User: How can a small protein grip a surface where aromatic rings lie among acidic and small polar residues, when covering any polar group means displacing its water? My target is a CUB domain of human CUB and sushi domain-containing protein 1, and my binder is a 70-residue minibinder.

Target sequence: CGGTLRGTSSSISSPHFPSEYENNADCTWTILAEPGDTIALVFTDFQLEEGYDFLEISGTEAPSIWLTGMNLPSPVISSKNWLRLHFTSDSNHRRKGFNAQFQVK

Starting binder: QLLEAFAFLVKNGELILKGDADEDKAYRFFKRILKKSPEERKSAAAQILGYEGDLDVDAIKKFVEDYEAQ

A model of the two together, with the target as the first chain:
Amino acid sequence: CGGTLRGTSSSISSPHFPSEYENNADCTWTILAEPGDTIALVFTDFQLEEGYDFLEISGTEAPSIWLTGMNLPSPVISSKNWLRLHFTSDSNHRRKGFNAQFQVK
Amino acid sequence: QLLEAFAFLVKNGELILKGDADEDKAYRFFKRILKKSPEERKSAAAQILGYEGDLDVDAIKKFVEDYEAQ
């Protein structure tokens, strides 16, 4: 799972989405655009086990964003020409996971 | 938003989990943030735990090491 994504738009999903993600997942996606571009990331589904499983997003103005739980996150706008998503799951608790779409601007 | 996954305190340089806090949850979170810069660690603790103080890195390291030694 994971890898570098270079297109103008695509989707990113947790493993097995829309089925439950696996235990002990450790996935990293890097969305890489051209210098001067930015990236918008919008979630269509988000269901992670609160406090055990996390999606960390880097590439914004502030320190990285940490997401967990069952609420659909707000859209994320990069301040750089890249975003990095780091998904981790623990040994037990599994949920549906997440699905997001990105668009290079 | 603030998510209070577990609560803790530091007393005499020792990190102590409060109440029925899940030790494995705390271990996994603390181990991950130890790899971050000081600013990133502070931000992660605020976002996940609602903790707004300075983090005692030595206490966190000891907690993580002790958990791994079990």

Advisor: A binder has to repay the cost of removing that water through a good fit of shape and chemistry. All structures and binding outcomes discussed here are computed, and none is measured. The starting binder has no reliably predicted position on the target, and it is the running best until another design scores above it.

User: What happens on changing the binder's lysine 25 to tyrosine, in the first helix?

Advisor: Predicted affinity stays about the same. A flexible, positive side chain becomes an aromatic one, but neither version docks convincingly, so there are no dependable contacts to compare. Lys25 stays.

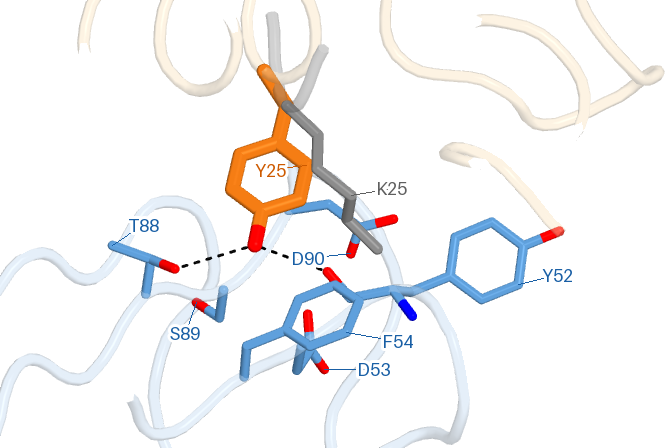
Lysine 25 (gray) to tyrosine (orange), with the old binder laid onto the new pose, near target Tyr52, Phe54 and Asp90 (blue). The close-ups each come from a single predicted structure, whose polar contacts are dashed; only those that persist from model to model count as bonds in the text.

User: And glutamine 47 to tyrosine, in the second helix?

Advisor: This design also scores level with the start. Trading an amide for a larger phenol ring leaves the binder's placement uncertain, and the change is dropped.

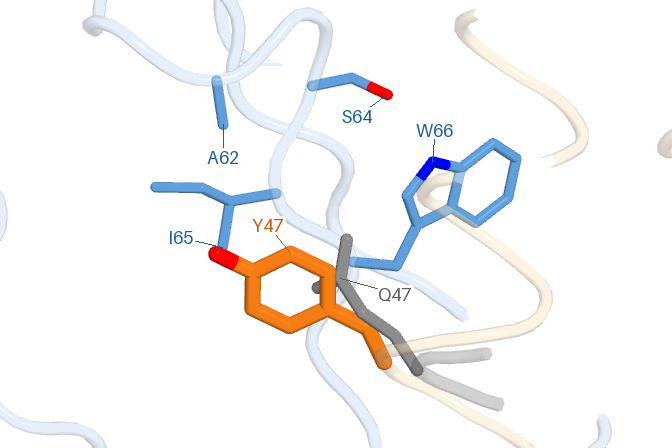
Glutamine 47 to tyrosine, beside target Ser64, Ile65 and Trp66.

User: What about lysine 36 to threonine, glutamine 47 to aspartate and isoleucine 48 to serine together?

Advisor: That is a predicted loss. The loop after the first helix gives up a positive charge, while the second helix gains an acid and loses a hydrophobic side chain. With no settled pose, contacts cannot explain the result.

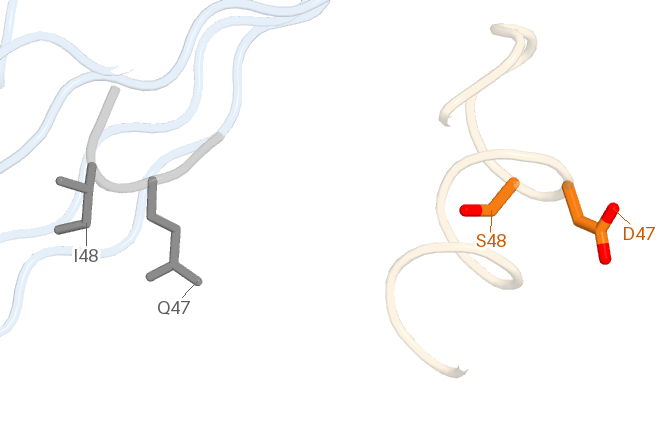
Glutamine 47 to aspartate and isoleucine 48 to serine, with the old binder superimposed on the new pose.

User: Suppose we change lysine 25 to methionine and isoleucine 48 to leucine?

Advisor: Predicted binding is essentially unchanged. Methionine removes a charge from the first helix, and leucine keeps position 48 hydrophobic with different branching. The docking remains unresolved, so the start is still the running best.

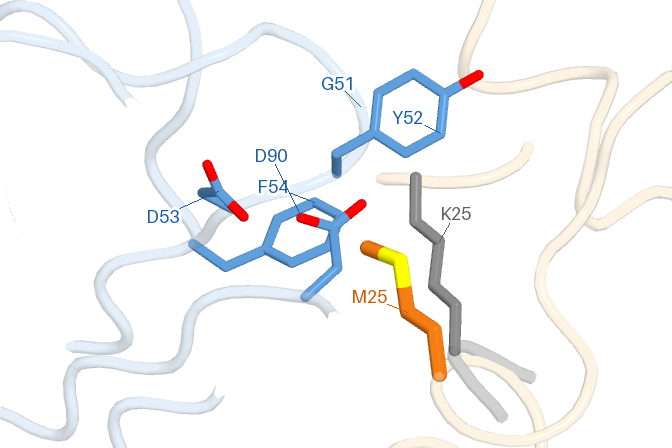
Lysine 25 to methionine near target Tyr52, Phe54 and Asp90, with the old binder overlaid on the new pose.

User: How do lysine 36 to threonine, glutamate 40 to aspartate and isoleucine 48 to serine fare?

Advisor: They are predicted to impair binding. Aspartate shortens an acid in the second helix, and the other two changes also appear in the earlier losing design. That casts suspicion on Thr36 or Ser48, though neither is tested alone and no contacts can be trusted.

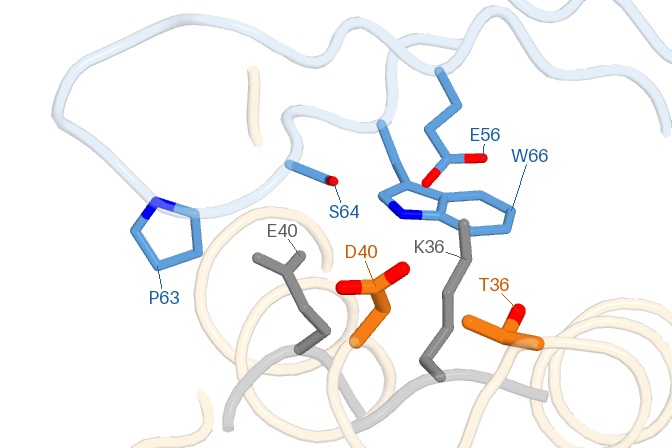
Glutamate 40 to aspartate and lysine 36 to threonine, with target Glu56, Pro63, Ser64 and Trp66.

User: What of aspartate 22 to isoleucine with phenylalanine 29 to methionine?

Advisor: Predicted affinity decreases. A loop acid just before the first helix becomes hydrophobic, and a rigid ring within that helix becomes a flexible chain. The binder's position is too uncertain to show which matters.

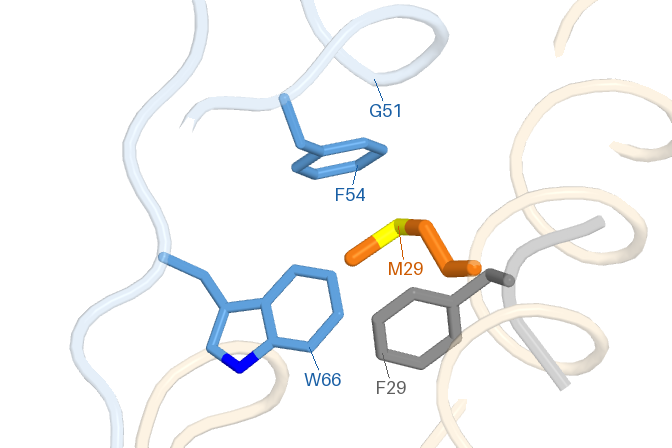
Phenylalanine 29 to methionine, near target Gly51, Phe54 and Trp66.

User: And glutamate 40 to leucine alone?

Advisor: It scores below the running best. Leucine generally suits a helix, yet putting it in place of this acid yields no credible pose, and the cause of the loss stays open.

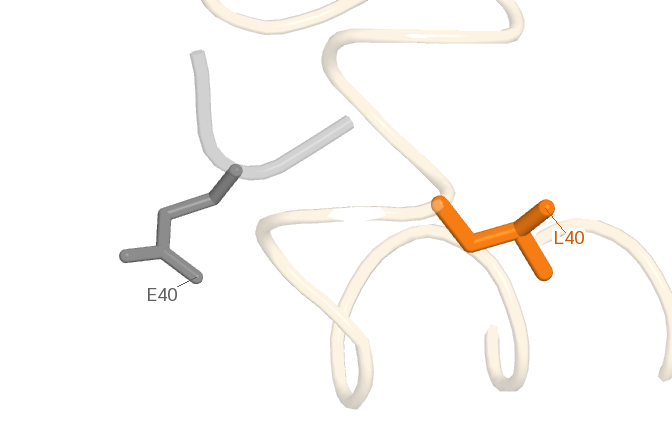
Glutamate 40 to leucine, with the old binder laid onto the new pose.

User: What comes of alanine 5 to leucine, lysine 36 to methionine and glycine 53 to glutamate?

Advisor: The combination is expected to reduce affinity. All three lie in loops, where they add bulk, remove a positive charge and replace a flexible glycine with an acid, respectively. There is no well-defined interface to account for the effect.

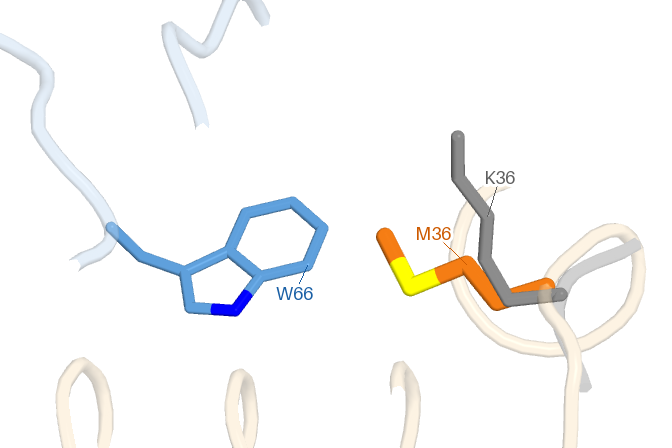
Lysine 36 to methionine beside target Trp66, with the old binder superimposed on the new pose.

User: How about isoleucine 33 to leucine, lysine 36 to serine and glutamate 68 to aspartate?

Advisor: This is another predicted loss, again without dependable docking. The changes sit in the first helix, the following loop and the third helix. Every design replacing Lys36 has fared worse, which suggests the lysine is useful, but other changes always accompany its removal.

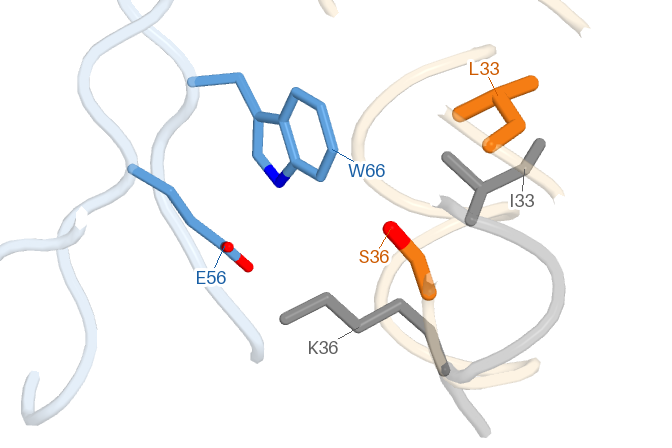
Lysine 36 to serine and isoleucine 33 to leucine, with target Glu56 and Trp66.

User: What about alanine 5 to glycine and valine 10 to phenylalanine?

Advisor: The pair scores below the start, which remains the running best. Glycine allows an early loop more freedom and phenylalanine enlarges a side chain on the first strand, but no reliable contacts link either to the result.

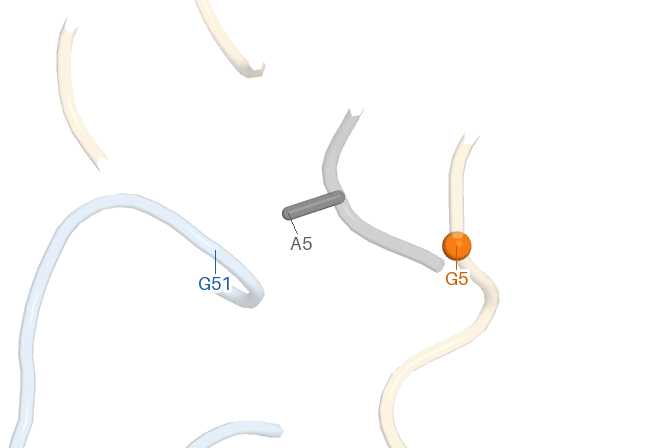
Alanine 5 to glycine, near target Gly51.

User: And arginine 28 to isoleucine, in the first helix?

Advisor: Predicted affinity increases. The binder now takes a credible pose, with Ile28 resting against target Tyr52 and Asp90. Arginine might seem the natural partner for an acidic surface, but it is flexible and costly to bury. A compact hydrocarbon plausibly fits the tyrosine ring better. This change stands alone, so it earns the credit, and the design becomes the running best.

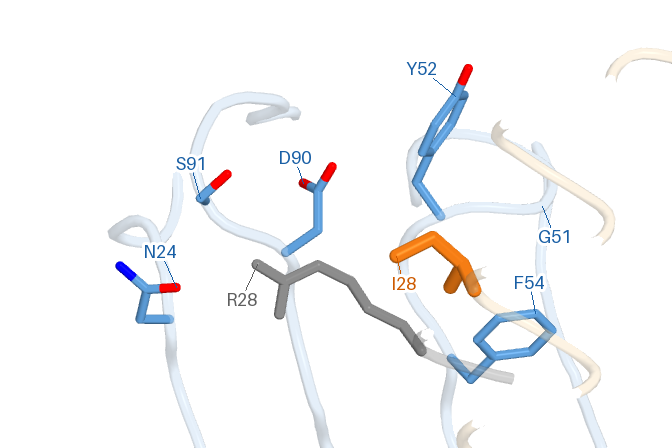
Arginine 28 to isoleucine, among target residues including Tyr52, Phe54 and Asp90.

User: From there, what do lysine 25 to valine, serine 43 to alanine and glutamine 47 to asparagine do?

Advisor: They bring a large predicted loss. In the running best, binder Lys25 hydrogen-bonds to the backbone of target Glu50 and lies along Gly51 and Tyr52. On the binder's second helix, Ser43 meets target Pro63, and Gln47 hydrogen-bonds to the backbone of target Ser64 and Trp66. After the changes, the pose is no longer dependable. Valine's side chain cannot hydrogen-bond and asparagine has less reach than glutamine, so lost backbone anchors are a reasonable explanation, though the blame cannot be divided.

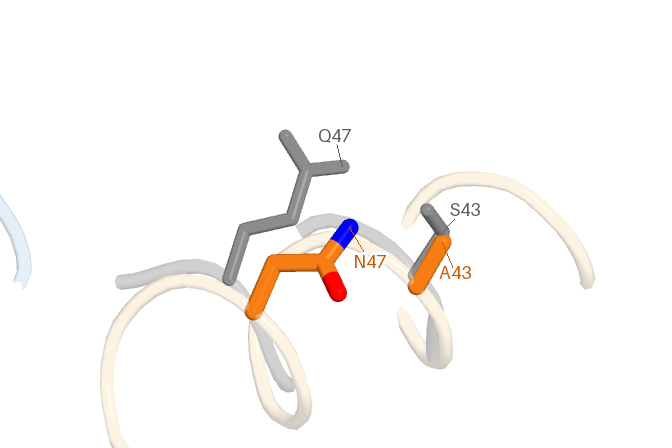
Glutamine 47 to asparagine and serine 43 to alanine, with the old binder overlaid on the new pose.

User: What about glutamate 23 to lysine and arginine 32 to leucine, both in the first helix?

Advisor: Together they are predicted to improve binding, and both carry forward. Binder Arg32 hydrogen-bonds to the backbone of target Tyr52 and leans on Phe54 and Trp66. Leu32 gives up that bond, keeps both rings and also reaches target Thr88. Binder Phe29 gains contact with Trp66, while binder Leu3 and Asp24 lose touch with target Thr68 and Tyr52, respectively.

Leucine probably suits this aromatic patch because it covers the rings without burying a charge. Position 23 makes no lasting contact in either form, but its charge reversal could help near an acidic site, so leucine cannot take sole credit.

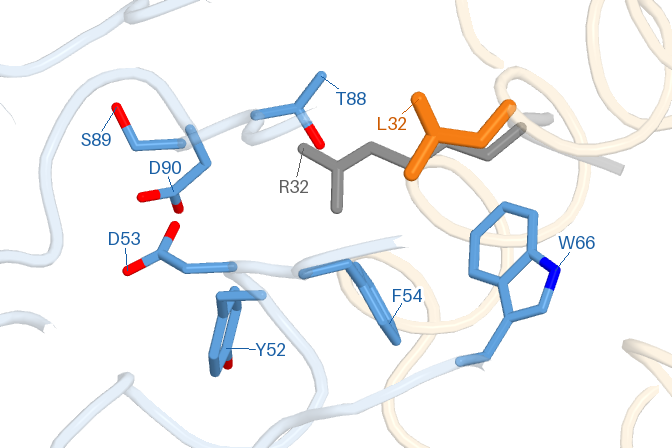
Arginine 32 to leucine, with target residues including Tyr52, Phe54, Trp66 and Thr88.

User: How does that design respond to glutamate 40 to threonine and isoleucine 48 to methionine?

Advisor: Predicted affinity holds about steady, so neither is kept. Binder Glu40 sits near the like charge of target Glu56, whereas Thr40 is neutral and touches target Trp66. Met48 covers target Phe54 and Trp66, as Ile48 does. Elsewhere, binder Leu3 picks up target Phe54 and Thr68, binder Lys36 hydrogen-bonds to target His86, and binder Phe29 leaves Trp66. These shifts may simply offset one another.

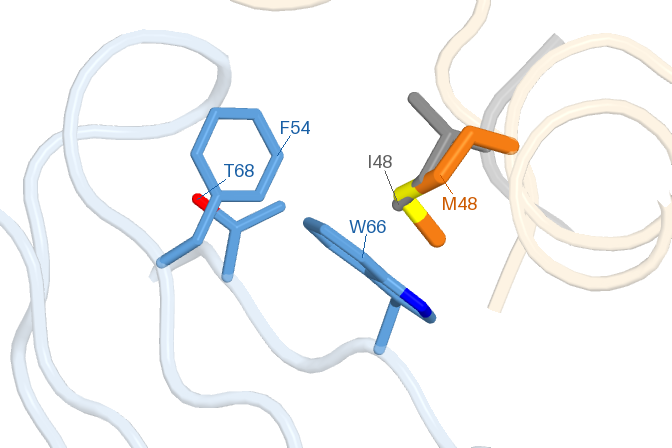
Isoleucine 48 to methionine, beside target Phe54, Trp66 and Thr68.

User: And aspartate 22 to isoleucine, glutamate 39 to valine and glutamine 47 to threonine?

Advisor: This design scores far below the running best. Beforehand, binder Asp22 hydrogen-bonds to target Tyr52, Glu39 in the second helix grazes target Pro63, and Gln47 holds the target backbone at Ser64 and Trp66. Afterwards, the binder has no clear placement. Isoleucine lacks a polar group, and threonine is likely too short to stand in for glutamine. Both large losses involve shortening Gln47, which implicates it without isolating it.

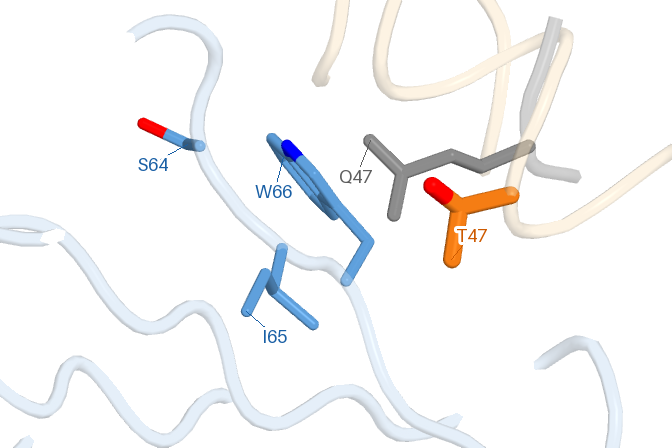
Glutamine 47 to threonine, near target Ser64, Ile65 and Trp66.

User: What does glutamate 40 to glutamine do by itself?

Advisor: There is no appreciable predicted gain or loss, and Glu40 stays. The amide removes the like-charge pairing with target Glu56 and settles against Pro63 and Ser64. Binder Lys36 gains a hydrogen bond to target His86, binder Ser43 bonds to the Ser64 backbone, and binder Glu39 rests on Pro63. These contacts look favorable but do not explain the level result. With threonine also bringing no benefit in its design, the repulsion here seems to cost little.

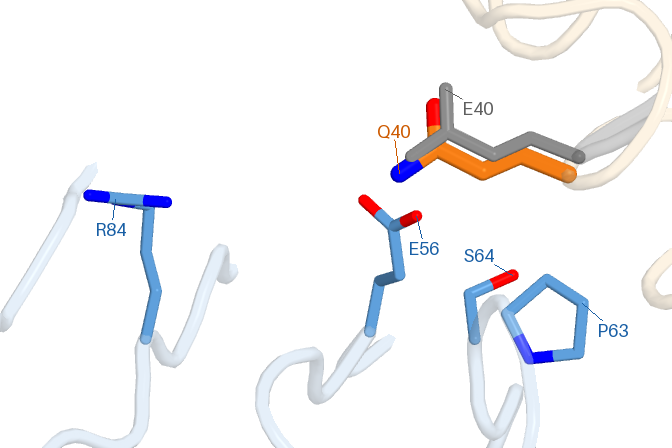
Glutamate 40 to glutamine, with target Glu56, Pro63, Ser64 and Arg84.

User: What about valine 10 to phenylalanine, lysine 35 to proline and alanine 46 to serine?

Advisor: These changes are expected to enhance affinity, and all three join the running best. They lie in the first strand, the loop after the first helix and the second helix, and none touches the target consistently before or after. Binder Glu39 now sits against target Pro63, but the contacts explain little. Proline might stiffen the loop between the binding helices, although that is conjecture. Phe10 also appears in an earlier losing design, so its own contribution is unknown.

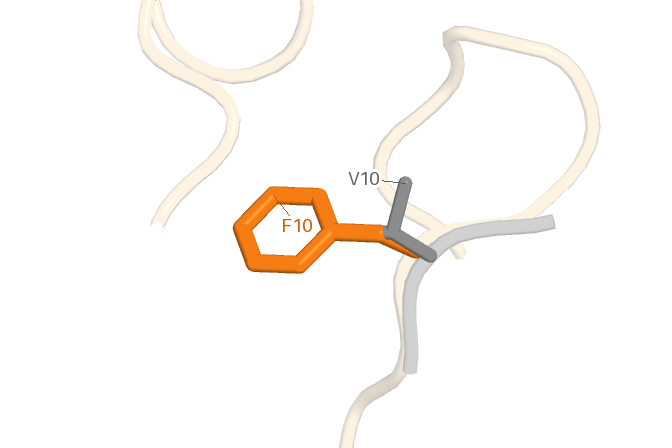
Valine 10 to phenylalanine, with no target residue near enough to be drawn.

User: Which design is best overall?

Advisor: It is the one just described, which scores far above the start, with moderate confidence in its modelled interface. It carries valine 10 to phenylalanine, glutamate 23 to lysine, arginine 28 to isoleucine, arginine 32 to leucine, lysine 35 to proline and alanine 46 to serine.

Final binder: QLLEAFAFLFKNGELILKGDADKDKAYIFFKLILPKSPEERKSAASQILGYEGDLDVDAIKKFVEDYEAQ

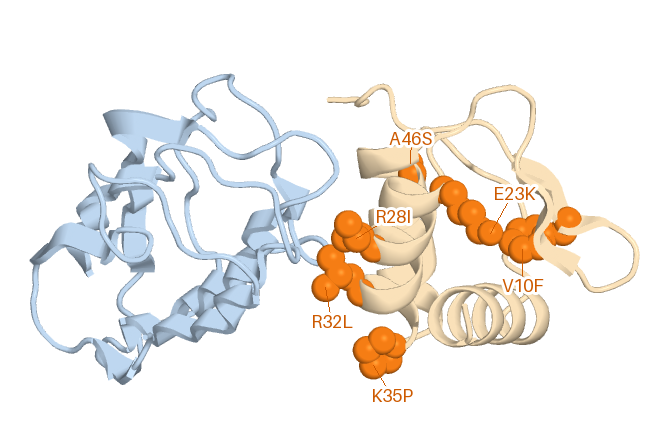
The whole final complex, with the target pale blue, the binder pale orange and side chains that differ from the start as orange spheres.

User: So what does this target want from a binder?

Advisor: The predictions favor hydrophobic cover for the target's aromatic residues. Binder Ile28 against target Tyr52 has the most direct support. Binder Phe29, Leu32 and Ile48 cover target Phe54 and Trp66, with binder Ile33 and Ala44 also meeting Trp66.

Around that core, they favor polar side chains with the right reach: binder Asp22 for target Tyr52, Lys25 and Gln47 for the target backbone, and Lys36 for a salt bridge with target Glu56, despite target Arg84 nearby. These roles are inferred from modelled contacts and combined changes, since tyrosine at 25 or 47, or methionine at 25, makes little difference before the binder has a defined pose.

The predictions argue against arginine at 28 and perhaps 32 and, more tentatively, against serine at 48, replacing Asp22 or Lys36, or shortening Lys25 or Gln47. They show no reward for removing the charge at 40. What they favor is a nonpolar face over the target's rings, with the hydrogen bonds at its rim preserved.